An arginine on one of the target's helices stood out at this site, meeting the starting binder through packing, a hydrogen bond and a salt bridge. The target was a HEAT repeat domain-containing protein from Hyphomicrobiales, and the design was an 88-residue minibinder. All complexes were modelled, and the binding outcomes drawn from them were predictions rather than measurements.

Target sequence: MKQAGSAATQVELARRAHVTELFNRAAGQLGDGQLEVRLAAIYVLREIGRDFPDLADPVFELLQAHLRERRSRYEESEPPIDVRAIVETLRMRIAADEPSGEF

Starting binder: MKVDIDVFYLIILVTKQDFKKIVEAGSKDLLKELKTLIRDFMKYKRRFKREMDLEDPEARELLKRFKKLEKAMKKEYEEEKEKEKEKQ

Modelled complex:
Amino acid sequence: MKQAGSAATQVELARRAHVTELFNRAAGQLGDGQLEVRLAAIYVLREIGRDFPDLADPVFELLQAHLRERRSRYEESEPPIDVRAIVETLRMRIAADEPSGEF
Amino acid sequence: MKVDIDVFYLIILVTKQDFKKIVEAGSKDLLKELKTLIRDFMKYKRRFKREMDLEDPEARELLKRFKKLEKAMKKEYEEEKEKEKEKQ
Repeated sequence: MKQAGSAATQVELARRAHVTELFNRAAGQLGDGQLEVRLAAIYVLREIGRDFPDLADPVFELLQAHLRERRSRYEESEPPIDVRAIVETLRMRIAADEPSGEF
Repeated sequence: MKVDIDVFYLIILVTKQDFKKIVEAGSKDLLKELKTLIRDFMKYKRRFKREMDLEDPEARELLKRFKKLEKAMKKEYEEEKEKEKEKQ
């Protein structure tokens, strides 16, 4: 088992472990009582989904699940700002799901 | 990709609200088309209770219509912004 199958491989594994830890922490922060904490978590999750394509679907599912549990908050005519931030994040992911990629 | 149906409905509504805030009532055609899309989506929603599979042809058509409207609304916003700059 070689050490360094490559140094680049070791760095990538450490980076992914760190991102997974960050994802789990942000997921817990989505339910925080403070709006600022929830917003930060949403934006962290947005960046994770952009920078790590294999986590894009987990991020999408997490944010959807969060909205499902908070249905009363988005039935209003003016959804709260954290709900709007999640909606924008989901919309960006859906828009990126192109059937052919033609422009 | 699968999207919770109530979540997709919320996405459409927020997009509509944002468009109305940015563009005065000058683009009644785009707002009417978005209202028609919402009505067609509600018909789809009654048939499928939980998830919208974006690989399903009917769901893809609804998504395609939404993306076209979103693009048109963004273009109109940019055109309104340019007109305001020229009046200044």

The binder's first helix lay along target L67, Y74, V87 and that arginine, R91. Its N-terminal loop reached target F60, Q64, R68 and I94, and its third helix touched target R91 and I94.

Under I11E, the first trial, the binder's predicted affinity moved sharply downward. Binder I11 had rested against target V87 and R91, and the variant could not be placed reliably. A glutamate might have paired with the arginine, but the cost of burying a charge beside the valine probably outweighed any attraction.

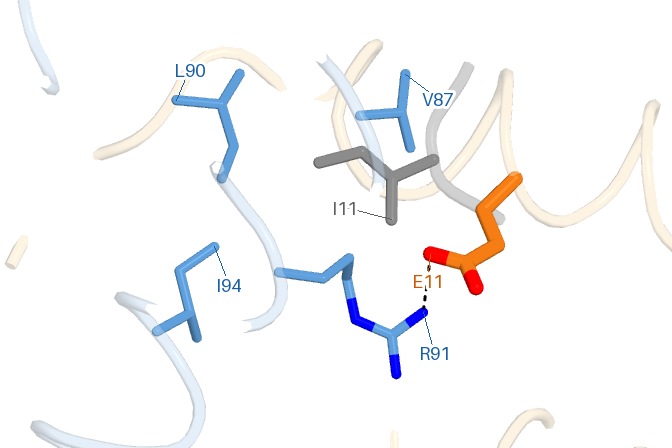
I11E is shown with target V87, L90, R91 and I94, the old side chain in gray, the new in orange and the target's residues in blue. Here and below, any dashes link polar atoms that lie close in one sampled model; a bond that most other predictions lack is treated as absent in the text.

The V3A/E70D variant was assessed next, and its computed binding was weaker than that of the starting design. Binder V3 had touched target F60 and I94, while binder E70 had formed a salt bridge with target R91. No dependable pose emerged. Both edits shortened a side chain, so either could have left a partner out of reach.

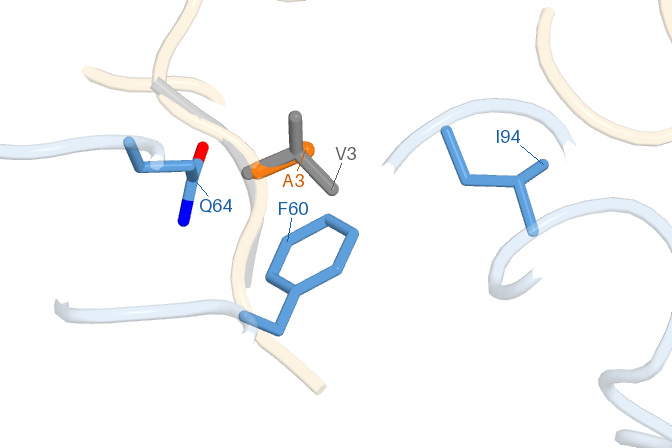
V3A is shown with target F60, Q64 and I94.

The F8Q/I11V variant's engagement with the target was predicted to fade greatly. Binder F8 had covered target I94, next to the contacts of binder I11 with target V87 and R91. The variant's position was uncertain. Loss of nonpolar surface was a plausible cause, though the two edits' shares could not be separated.

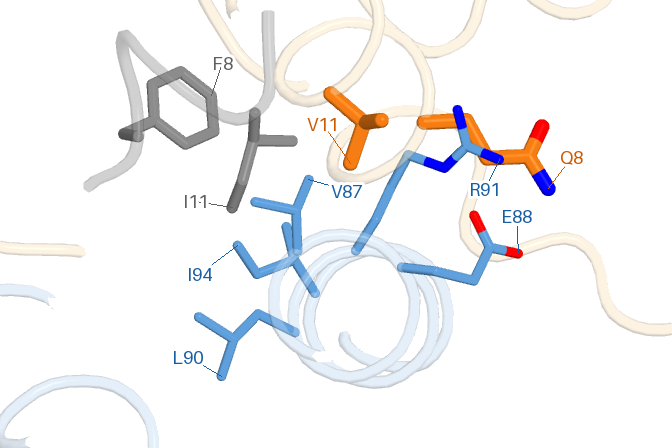
F8Q/I11V is laid onto the earlier design's pose, beside target V87, L90, R91 and I94.

When it came to I5P, modelled binding stayed about where it was, and the edit was not kept. Neither residue made a lasting contact with the target. Proline often disrupts helices, but this one sat at the start of the first helix, where it is usually easier to accommodate.

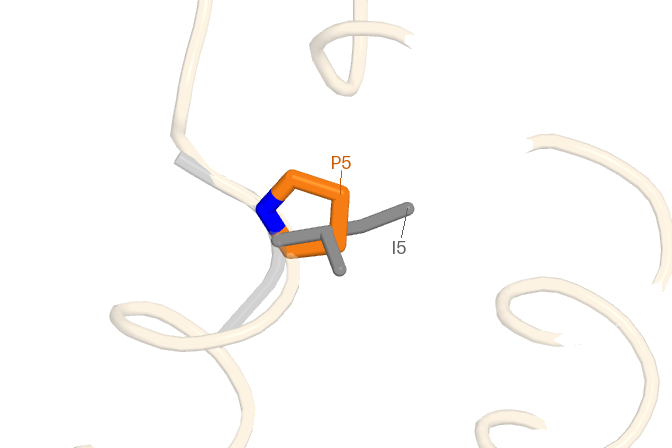
I5P is shown with no target residue near enough to draw.

Under F8T/V14A, expected affinity fell steeply. Binder F8 and V14 had leaned on target I94 and V87 respectively, and their smaller replacements gave no trustworthy pose. The first helix again seemed to need its hydrophobic bulk, although neither edit was tested alone.

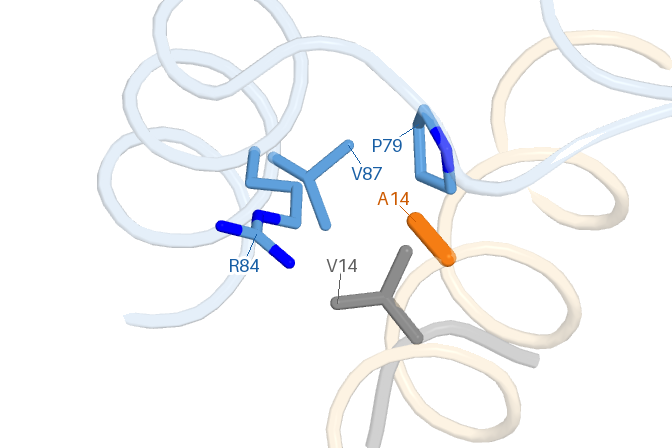
V14A is shown with target P79, R84 and V87.

For L10I/Q17K, predicted binding was stronger than that of the starting design, and this became the best design so far. Binder I10 kept the leucine's contacts with target L67 and Y74 but lost V87. Binder Q17 had only grazed the target, whereas K17 hydrogen-bonded to the backbone of target Y74 and lay against P79. Nearby, binder I11 gained target L90 and binder V14 gained target P79. The lysine's longer reach into this target loop may have helped, but its effect was not isolated.

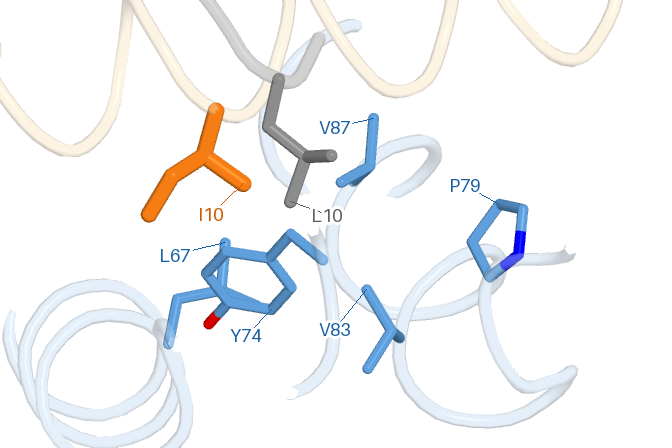
L10I is shown with target L67, Y74, P79, V83 and V87.

The K28E variant's engagement was expected to remain steady, and the edit was left behind. This binder loop position had no persistent target contact with either charge. Binder V7 lost its contact with target R68, at no evident cost.

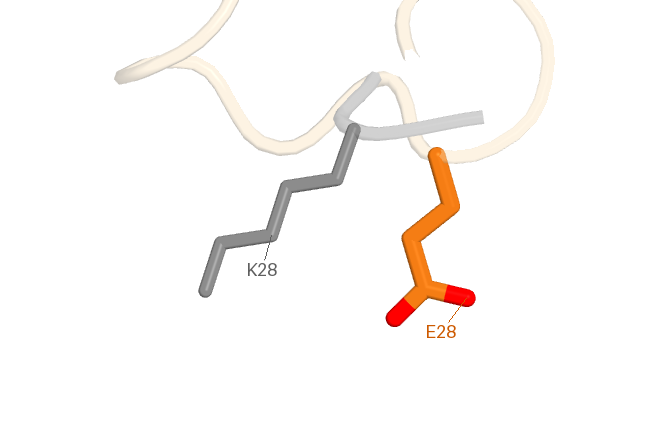
K28E is shown with no target residue within drawing range.

As for I10F/K67E, computed binding got much better, and both edits were carried forward. Binder F10 reached target R71, V83 and V87 as well as L67 and Y74. On the third helix, binder K67 had brushed target G101 and F103, while E67 had no stable partner. The binder also shifted, bringing its K2 and D4 into new contacts with target Q64. Fuller packing, the charge reversal or both could have produced the gain.

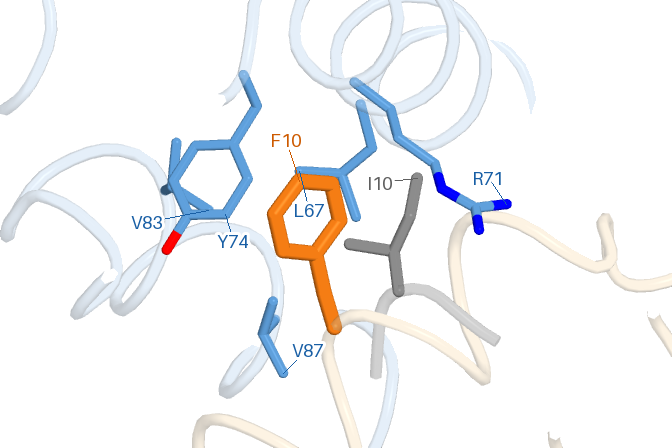
I10F is shown with target L67, R71, Y74, V83 and V87.

Under F10L, predicted affinity moved upward, making this the best design so far. The restored leucine touched target L67, Y74 and V87, giving up the ring's contacts with R71 and V83. A salt bridge from binder E58 to target R71 also disappeared, so the contacts did not explain the gain. Leucine may simply have fitted with less strain. Its advantage suggested that the preceding improvement had not depended on an aromatic ring.

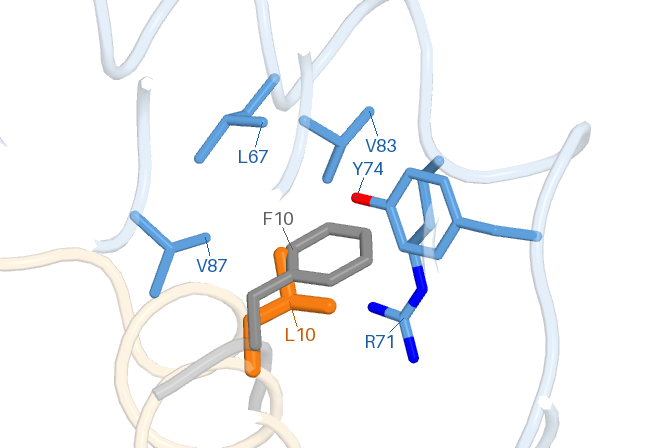
F10L is shown with target L67, R71, Y74, V83 and V87.

Next came I11Q/K43E, whose modelled binding was far weaker than that of the best design so far. Binder I11 had lain against target R91. On the second helix, binder K43 had hydrogen-bonded to the backbone of target A95 and touched E98 and S100. The variant found no reliable placement. A polar residue at binder position 11 and an acid near target E98 were both plausible liabilities.

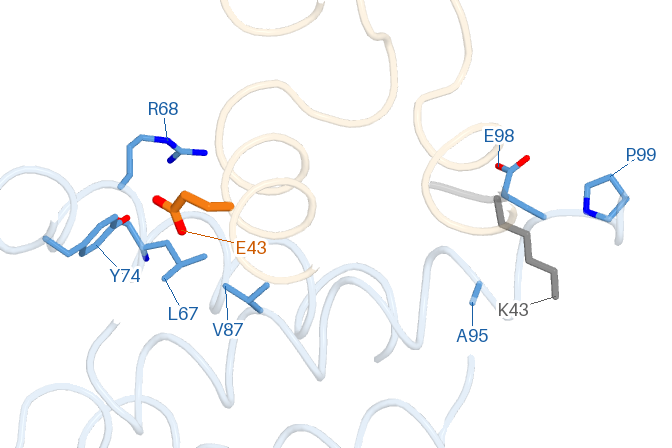
K43E is laid onto the earlier design's pose, with target residues including A95, E98 and P99.

The K43R variant's engagement was predicted to hold level, so lysine stayed. Arginine preserved the packing against target A95, E98 and S100 without the backbone hydrogen bond, and binder K17 lost a salt bridge to target E78. A long, positive side chain appeared sufficient at binder position 43.

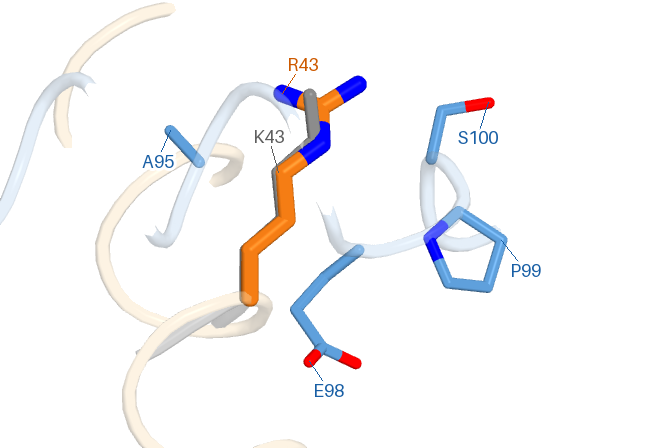
K43R is shown with target A95, E98, P99 and S100.

With D18S/R50I, expected binding got worse. Binder D18 had formed salt bridges with target R84 and R91, and binder R50 with target E98. The serine only skimmed target P79 and R84, the isoleucine had no regular contact, and the pose moved. Charge pairing was removed from both helices at once, so either loss could have been responsible.

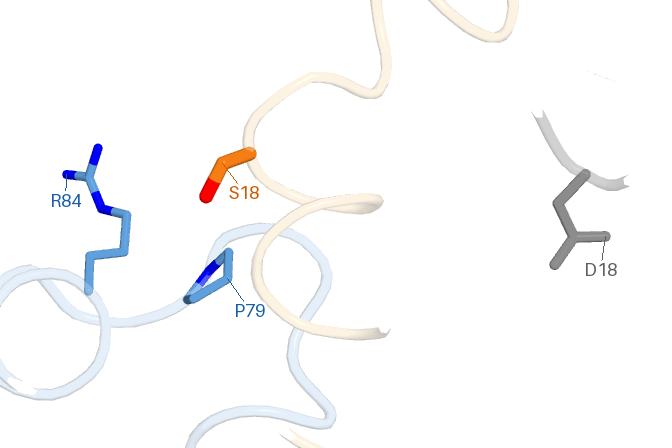
D18S is shown near target P79 and R84, with the old binder laid onto the new pose.

Under D4L, computed affinity dropped a long way. Leucine retained this loop residue's backbone hydrogen bond and packing with target Q64, but could not replace its salt bridge to target R68. The binder shifted, and its K2, V7 and L10 lost contacts with target Q64, L90 and V87 respectively. Binder D6 paired with R68 instead without rescuing the design, which suggested that the acid at position 4 helped to set the pose.

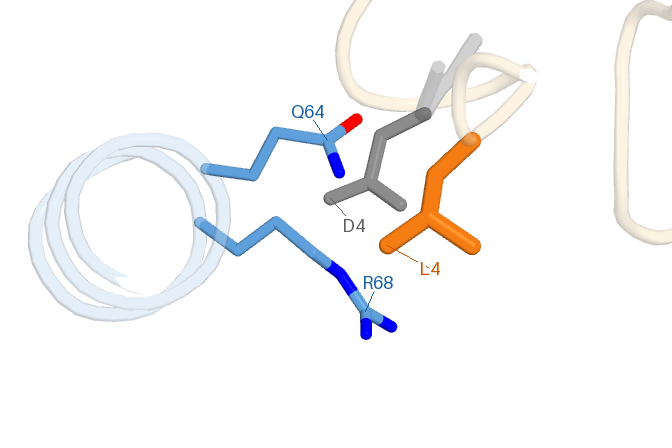
D4L is shown with target Q64 and R68.

The K35R/R39M variant had predicted binding on par with that of the best design so far, and was not adopted. Both second-helix positions touched target F103 before and after. The ring probably needed only the hydrocarbon portions of these long side chains, which the replacements also supplied.

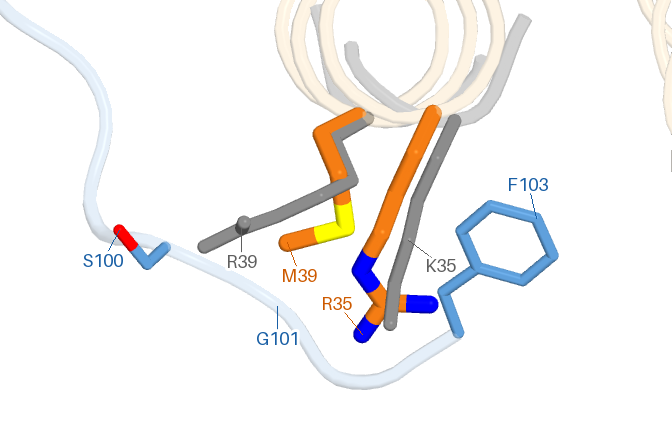
K35R/R39M is shown with target S100, G101 and F103.

The I38V variant's modelled engagement faded severely. Binder I38 had pressed against target F103, and valine, just one carbon smaller, no longer held any target contact. The binder moved, losing contacts with target Q64 and L90 as well. A close fit around the target's terminal phenylalanine apparently supported distant parts of the interface.

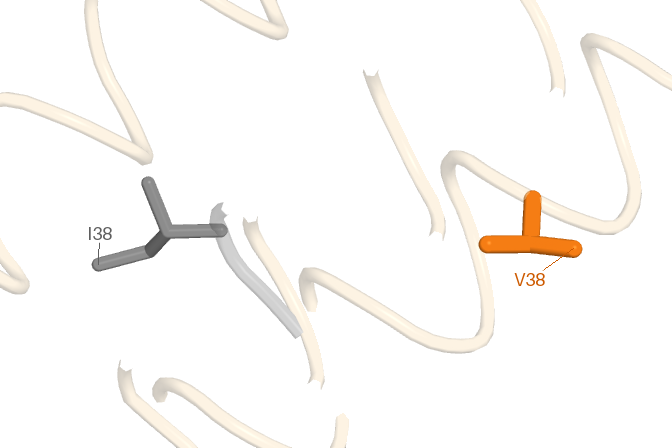
I38V is shown with the old binder laid onto the new pose and no target residue close enough to draw.

When it came to I38T/R47M, predicted binding got much worse. Threonine lost the contact with target F103. Binder R47 had lain along target I94 and E98 and formed salt bridges with D97 and E98, none of which methionine maintained in the altered pose. Given the valine result, the threonine might have been enough to explain the decline, leaving the value of R47 uncertain.

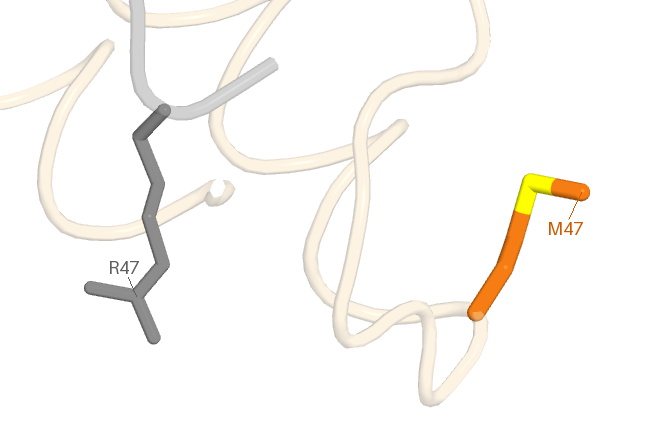
R47M is shown with the old binder laid onto the new pose and no target residue in drawing range.

Under V3F/Y77M, expected affinity moved far downward. Binder F3 touched target F60 and I94 just as valine had. On the third helix, binder Y77 had met target F103, but methionine did not, and binder K35 and R39 lost that ring too. This pointed to a disturbed pocket around F103, although crowding at binder position 3 could not be excluded.

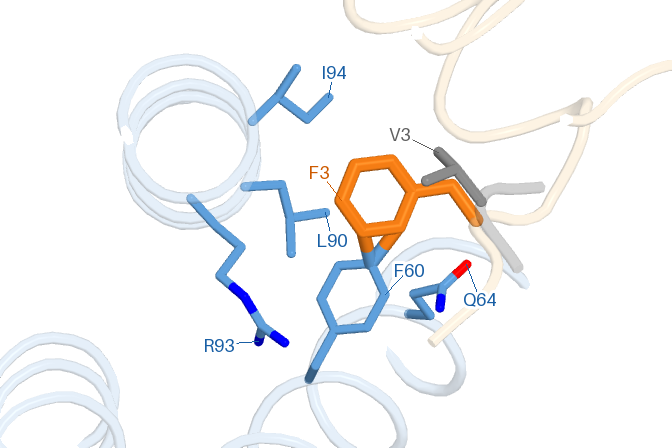
V3F is shown with target F60, Q64, L90, R93 and I94.

For D6E/L13R, computed binding was about equal to that of the best design so far, and neither edit was kept. Binder position 6 exchanged a salt bridge with target R71 for packing against target R73. Binder R13 kept the leucine's contact with target P79 and added hydrogen bonds to the backbone of target Y74, E75 and S77. The changes may have cancelled, or these bonds may have offered little over bonds to water.

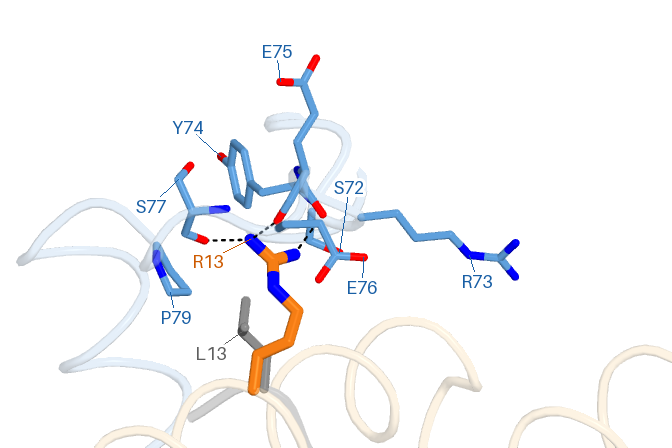
L13R is shown with target residues including Y74, E75, S77 and P79.

The best design overall came from the F10L trial and differed from the start only by Q17K/K67E, since position 10 had returned to leucine. It was predicted to bind far better than the start, with a confidently modelled interface. Its second helix engaged the target's C-terminal stretch, while the original contacts of binder L63 and E70 were gone.

Final binder: MKVDIDVFYLIILVTKKDFKKIVEAGSKDLLKELKTLIRDFMKYKRRFKREMDLEDPEARELLKRFEKLEKAMKKEYEEEKEKEKEKQ

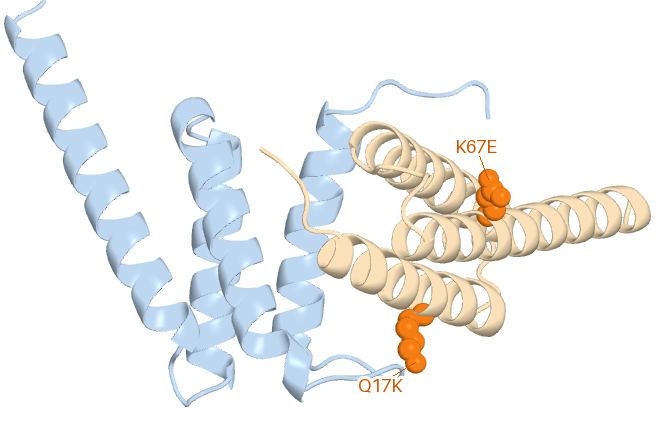
The whole final complex is shown with the target in pale blue, the binder in pale orange and the Q17K/K67E side chains as orange spheres.

The predictions favored a hydrophobic face on the binder's first helix, set against target L67, Y74, V87 and R91. Leucine was preferred to phenylalanine at binder position 10, and every variant that replaced I11 fared much worse. They also favored a snug pocket for target F103, with isoleucine at binder position 38 and, less certainly, tyrosine at 77. Binder positions 35 and 39 tolerated other long side chains.

Around these patches, the models favored complementary charges, most clearly binder D4 against target R68. Paired edits gave more tentative support to an acid at binder position 18, facing target R84 and R91, and to long basic residues at binder positions 43, 47 and 50, near target D97 and E98. Binder K17 and E67 were favored together, although E67 showed no direct contact to explain its role. The changes to avoid were charge at binder position 11, smaller side chains at the hydrophobic contacts, and removal of the acid facing target R68.